# Minibinder design against a DUF6575 domain-containing protein

This site asks a binder to cover exposed aromatic and aliphatic side chains while also satisfying the acidic groups and backbone carbonyls among them. It lies across the strands, loops and a short helix of a DUF6575 domain-containing protein from unclassified Methanosarcinaceae. Every structure and binding outcome here was computed, and none was measured.

Target sequence: MMNPVENIKIPNFQIFEKKADLIYYDGPLLSHLISPAGEDYIFYWVDVNEKYNKWIVFQTTPSQIEEYLNKKISLRQFMFDCLEGIAYSIDIDNNIDYHNVFAFNINTILPEYLPTEDSYHVFEVREYPARKKTDENVNYVRNEHEKIQQVREEDSDYRIENSDGEN

Starting binder: MLLEFRMPNGRTVRADDDGLYLSFEGREYFIPRSIITSRIEDLERHLDELMDDGSIPRRAARLIYRIIDSFNLR

This is the structural model for those sequences.
Amino acid sequence: MMNPVENIKIPNFQIFEKKADLIYYDGPLLSHLISPAGEDYIFYWVDVNEKYNKWIVFQTTPSQIEEYLNKKISLRQFMFDCLEGIAYSIDIDNNIDYHNVFAFNINTILPEYLPTEDSYHVFEVREYPARKKTDENVNYVRNEHEKIQQVREEDSDYRIENSDGEN
Amino acid sequence: MLLEFRMPNGRTVRADDDGLYLSFEGREYFIPRSIITSRIEDLERHLDELMDDGSIPRRAARLIYRIIDSFNLR
């Protein structure tokens, strides 16, 4: 059972910027996001019910990401190497609101969410462009993680004018 | 191979020599072993076809894909 760890500051995950999808099928399954402070985080989709998609989130380093992408460590090891041994559980609803957010020791992760020891990277990475120069007015931020969840559940972004108003 | 576990909300996953079985929201879905062990592109196409014809909901297809990948059933 993943027991909440007390006295851990929960990051404001909603303002993180997506940098890449490391695994993608019908939407993101494993994503690399950056905090406003430039910290690297991994979001791993692990479960779903009628209300929520469950993500396991953990802080990492550029070096560890490189090791995963170069197949030097498995996804299992990548998760166990999370900084401080701390991960986060997040439930995200269809309105892209975050629920049931808590920190837990990675060693207590449910076996159903933990990949096997040989879960090595074999996918193409989908990268997102960094925001640019001040002399180009690029006002949008792509958050494929949130848009993809909405689009795929409904298959309907262009059928329902702009449900993305929830993003 | 034999794999069996229960996810929250009464969902179960079982895999054997015939394939993978997922119990999801009151229905059971099956992916044959020959598809699971095929190339990743063939697995994706199979799941895409099932989603496109309404045989499997998207959420179940995504969960099946994650399970096959996470437990290295390919």

The 74-residue binder was modelled to meet the site mainly through helices 2 and 3. Each variant was compared with the parent, the best design up to that point. Residues belong to the binder unless marked as the target's.

Variant 1. Y65H was predicted to impair binding severely. In the parent, Y65 on helix 3 lay against target Y25, L29 and F123, but the variant had no reliable placement. The smaller, more polar histidine probably suited this hydrophobic patch poorly.

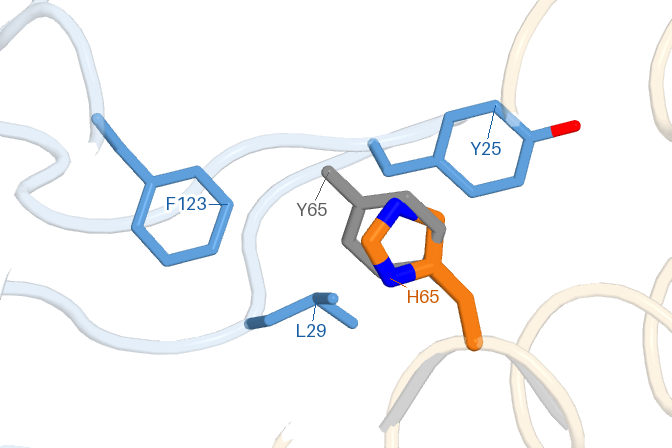
Y65H overlaid on the parent's pose near target Y25, L29 and F123, with the old side chain gray, the new one orange and target residues blue. In every panel, a dashed line is a polar contact in that particular model; the text follows the consensus of the predictions, so the two can differ.

Variant 2. Together, N9H and M51Y were predicted to destabilize the complex. Loop position 9 only grazed the target with either side chain. M51 on helix 2 had rested on target Y25 and D26, whereas tyrosine found no lasting contact, and D48 lost its backbone hydrogen bond to target Y25. Neither substitution could be blamed individually.

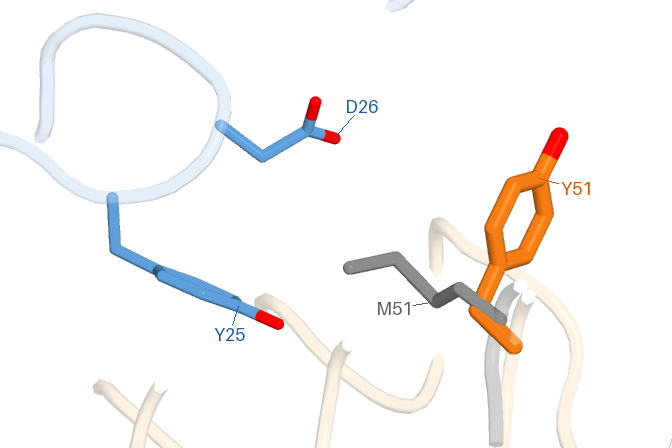
M51Y beside target Y25 and D26.

Variant 3. R59A, L63F and R66M, all on helix 3, were predicted to impair binding greatly, leaving no dependable pose. R59 had contacted target V48 and the N49 backbone, L63 had leaned on target W45, and R66 had hydrogen-bonded to target Y44 and the V46 and E112 backbones. The variant removed two positive charges and added bulk between them, effects that could not be separated.

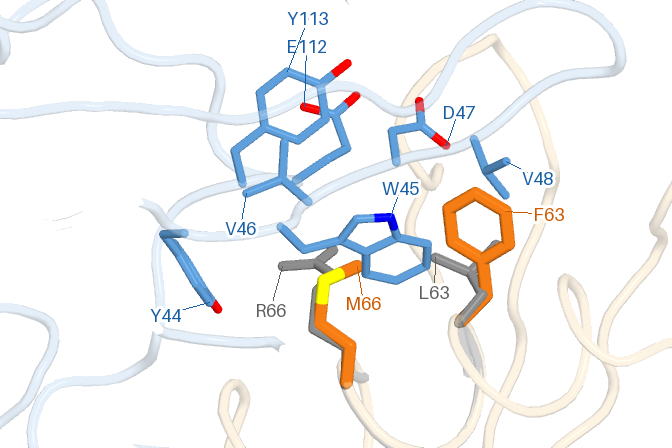
R66M and L63F overlaid on the parent's pose near target Y44, W45, V46 and E112.

Variant 4. With M51R and S70F, the complex was predicted to be far less stable, and its arrangement was uncertain. Arginine put a charge where M51 had met target Y25 and D26. S70 on helix 3 had sat against target P115, hydrogen-bonding to target Y44 and, through its backbone, to target T116. So close an approach may have left no room for phenylalanine.

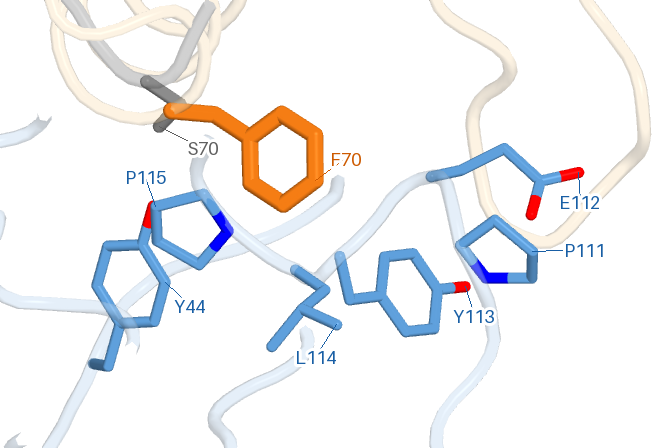
S70F overlaid on the parent's pose near target Y44, L114 and P115.

Variant 5. D48V with R74I was predicted to impair binding sharply, and no convincing pose emerged. D48 on helix 2 had hydrogen-bonded to target Y25 through both side chain and backbone, while terminal R74 had no persistent contact. Valine's inability to make the side-chain bond was a plausible cause, though it was not isolated.

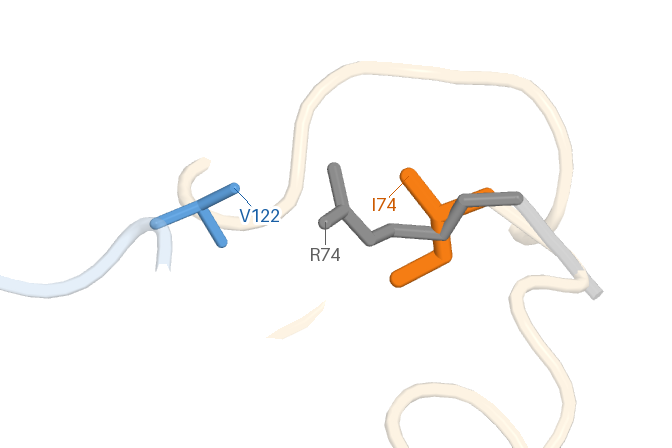
R74I overlaid on the parent's pose near target V122.

Variant 6. Y65F and R66N were predicted to leave binding about unchanged, so the parent stayed. F65 kept the contacts with target Y25, L29 and F123, suggesting that the ring mattered more than the hydroxyl. N66 retained only packing against target W45, so the arginine's hydrogen bonds appeared dispensable in this pairing.

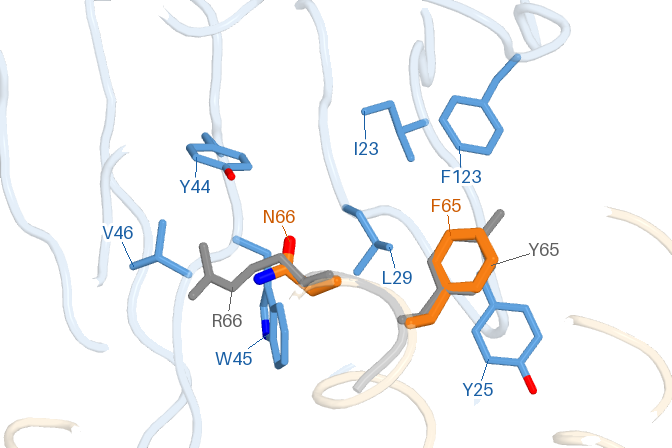
R66N and Y65F among target Y25, L29, Y44, W45 and F123.

Variant 7. Combining F24Y, N72E and R74Y was predicted to destabilize the complex greatly, and the binder could not be placed with confidence. F24 on strand 3 had touched target V48, and loop residue N72 had hydrogen-bonded to target D118. Glutamate may have repelled that aspartate, particularly with the positive charge at 74 gone.

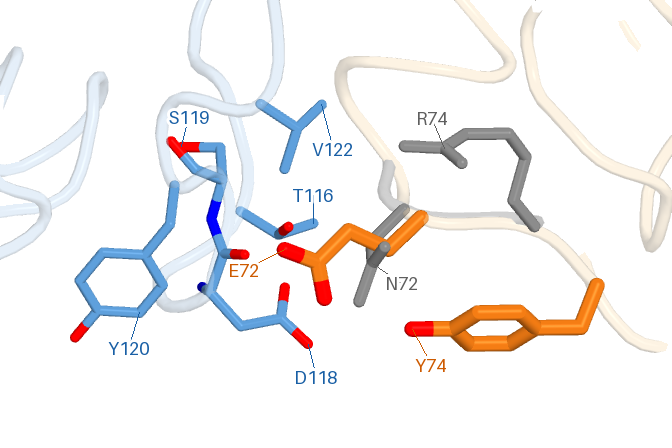
N72E and R74Y overlaid on the parent's pose near target T116, D118 and V122.

Variant 8. D69H was predicted to improve binding, and this variant became the parent. Both side chains at this helix 3 position lay against target F123. A largely neutral ring probably made a better neighbour for phenylalanine than a carboxylate, which is costly to remove from water.

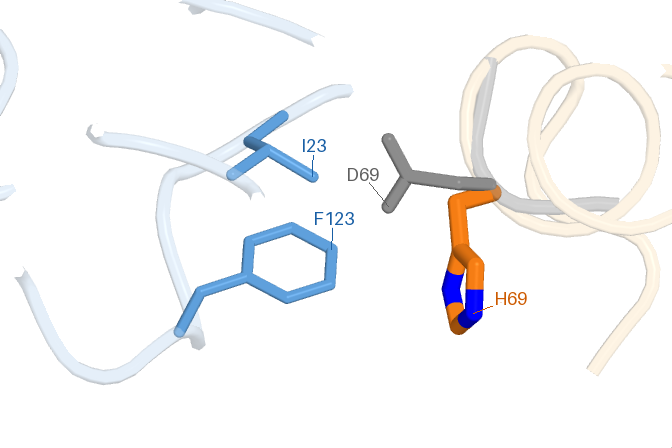
D69H beside target I23 and F123.

Variant 9. P8R and M51I were predicted to stabilize the complex, and both were carried forward. Loop residue P8 had lain against target E112 and Y113, whereas arginine reached target L110. Its charge may also have suited the acidic surroundings. I51 merely brushed target Y25, so methionine's fuller contact seemed unnecessary, although the gain could not be assigned to either change.

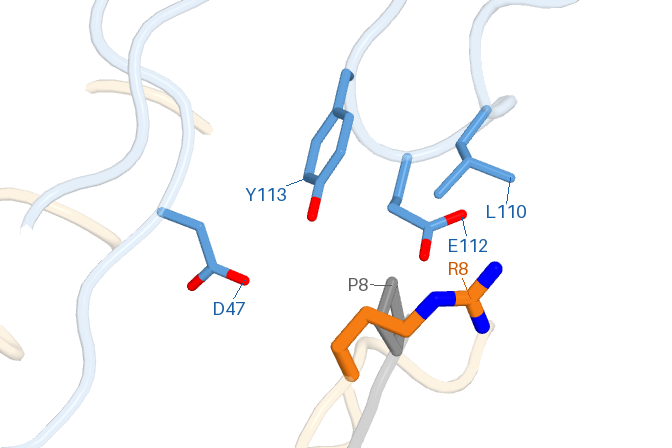
P8R among target D47, L110, E112 and Y113.

Variant 10. L47V plus Y65L was predicted to impair binding severely. Position 47 on helix 2 still touched target Y25, but L65 kept only that same contact, losing target L29 and F123. The binder shifted, and I40 moved from target V122 to F123. Leucine probably could not span the patch as a six-membered ring did, though the shorter valine may have contributed.

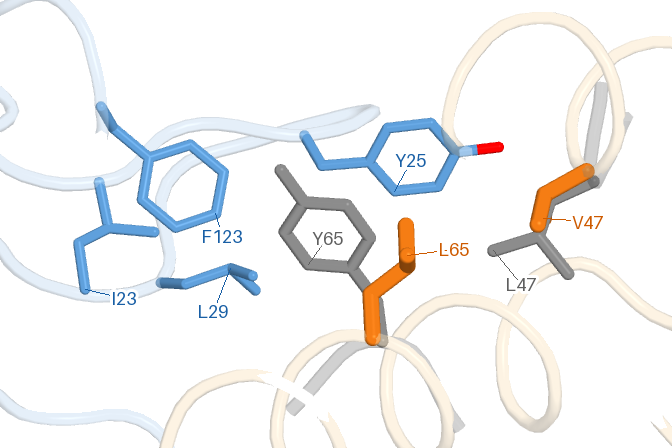
Y65L and L47V near target Y25, L29 and F123.

Variant 11. For R8M, E41N and L47V, a large destabilization of the complex was predicted, with no trustworthy pose. R8 had contacted target L110 and L47 target Y25, while E41 on helix 2 had no lasting partner. L47V was shared with variant 10, which cast suspicion on shortening that side chain without establishing it as the cause.

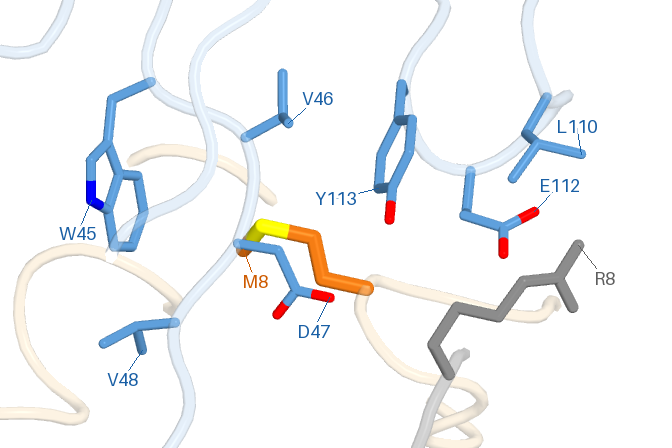
R8M overlaid on the parent's pose near target D47, L110 and E112.

Variant 12. R8K and R39K were predicted to make little difference to binding and were not kept. K8 gave up the contact with target L110 and made a backbone hydrogen bond to target E112, but approached the like-charged target K54. These effects may have cancelled. Loop position 39 had no stable contact in either form.

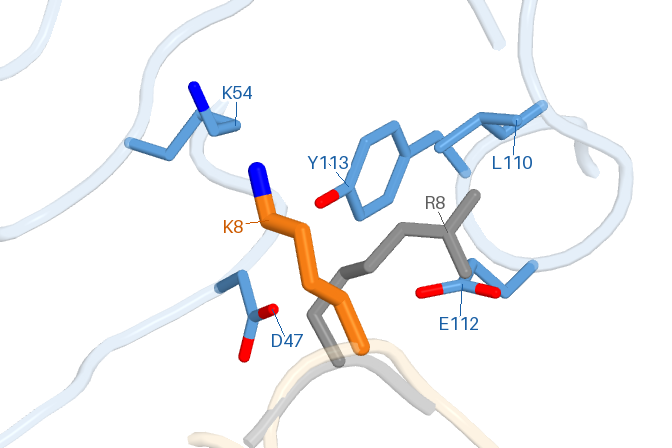
R8K among target K54, L110 and E112.

Variant 13. F24Y, R59N and F71W were predicted to impair binding. Y24 scarcely reached target V48, and N59 touched that valine but lost the hydrogen bond to the target N49 backbone. F71 on helix 3 had covered target E112 and T116, whereas tryptophan only skimmed the latter. The pose shifted, and R66 and S70 each lost hydrogen bonding, suggesting a generally looser fit.

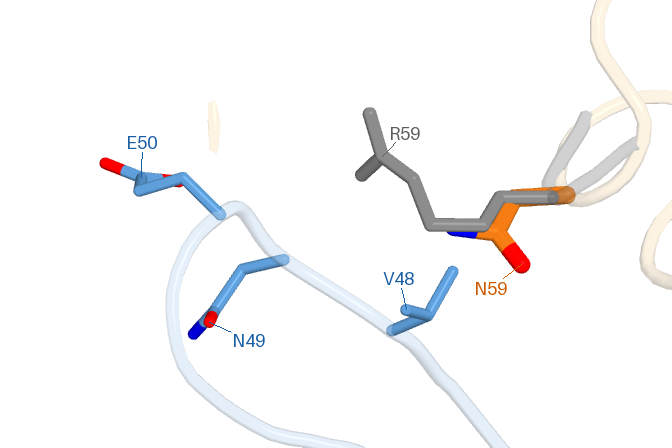
R59N beside target V48, N49 and E50.

Variant 14. With I40L and R59K, the predicted stability of the complex barely changed, and the parent was retained. Position 40 on helix 2 traded target V122 for F123, another hydrophobic partner. K59 reproduced arginine's contacts with target V48 and the N49 backbone, consistent with its similar reach and charge.

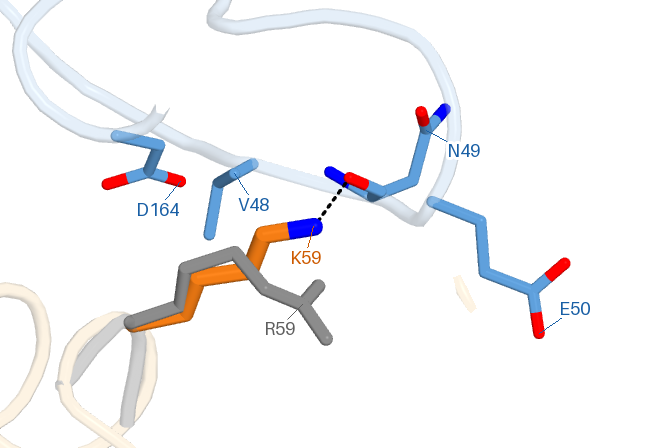
R59K beside target V48, N49 and E50.

Variant 15. R58Y, R62E and S70Q were predicted to destabilize the complex drastically, giving no credible pose. On helix 3, R58 had formed salt bridges with target D26 and E154, and R62 had contacted target W45 and hydrogen-bonded to the target D26 backbone. Removing both positive charges and adding an acid probably opposed this acidic loop. Glutamine may also have crowded target P115.

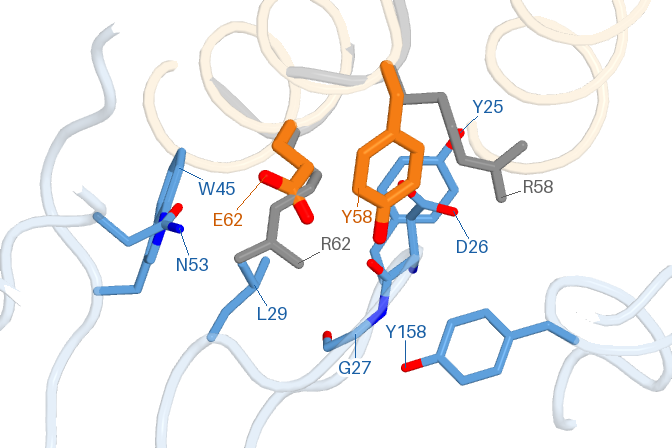
R62E and R58Y overlaid on the parent's pose near target Y25, D26 and W45.

Variant 16. L63F alone was predicted to impair binding greatly. L63 had rested on target W45, and the variant could not be positioned reliably. The larger, rigid ring apparently fitted poorly with this parent's other side chains.

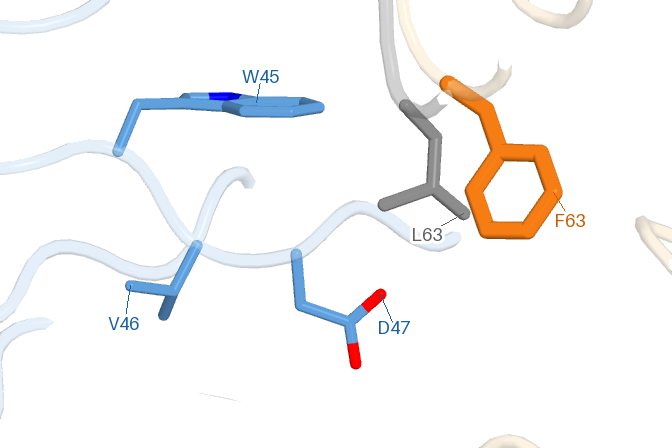
L63F overlaid on the parent's pose near target W45, V46 and D47.

Variant 17. L63F, S70A and F71Y together were predicted to improve binding, and all three were kept. F63 lay against target W45 and Y71 against target T116. A70 lost the hydrogen bond to target Y44 but preserved the contact with target P115 and the backbone bonds to target T116. R66 gained hydrogen bonds to the target W45 and Y113 backbones while losing that to target V46, and R59 released target N49. Given variant 16, the changes at 70 or 71 may have let helix 3 accommodate F63, but the contacts did not show how.

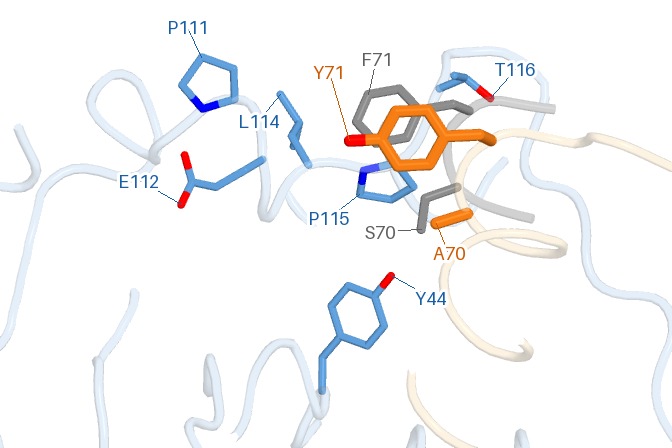
S70A and F71Y near target Y44, E112, P115 and T116.

Variant 17 was the best design overall and was predicted to bind far better than the start, with a confidently modelled interface. It carried P8R, M51I, L63F, D69H, S70A and F71Y.

Final binder: MLLEFRMRNGRTVRADDDGLYLSFEGREYFIPRSIITSRIEDLERHLDELIDDGSIPRRAARFIYRIIHAYNLR

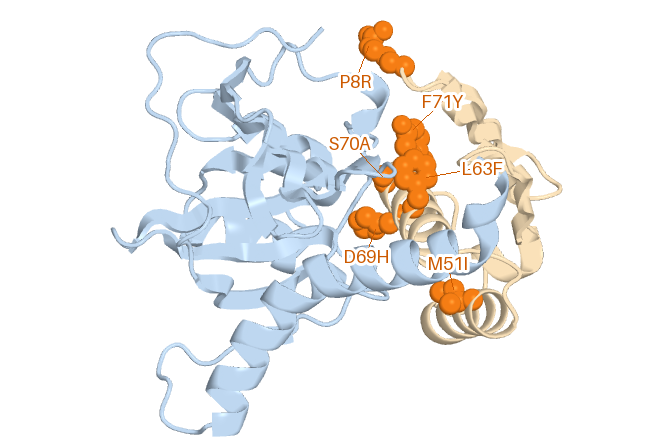
The final complex, with the target pale blue, the binder pale orange and side chains differing from the start as orange spheres.

## What the predictions favor

Helix 3 carried most of the modelled interface. The predictions favored tyrosine or phenylalanine at 65, spanning target Y25, L29 and F123, and histidine over aspartate at 69. Position 70 suited a small residue, alanine or serine, with its backbone bonded to target T116. At 63, phenylalanine against target W45 was favored only alongside A70 and Y71.

Around this core, the favored designs had arginines at 58 and 62 by target D26, arginine or lysine at 8 and 59, L47 and D48 against target Y25, and N72 by target D118. R66 made several hydrogen bonds, although asparagine was tolerated together with F65.

The predictions argued against histidine or leucine at 65, large side chains at 70, valine at 47 or 48, and acids facing target D26 or D118. Apart from Y65H, these warnings came from combined substitutions and remain tentative.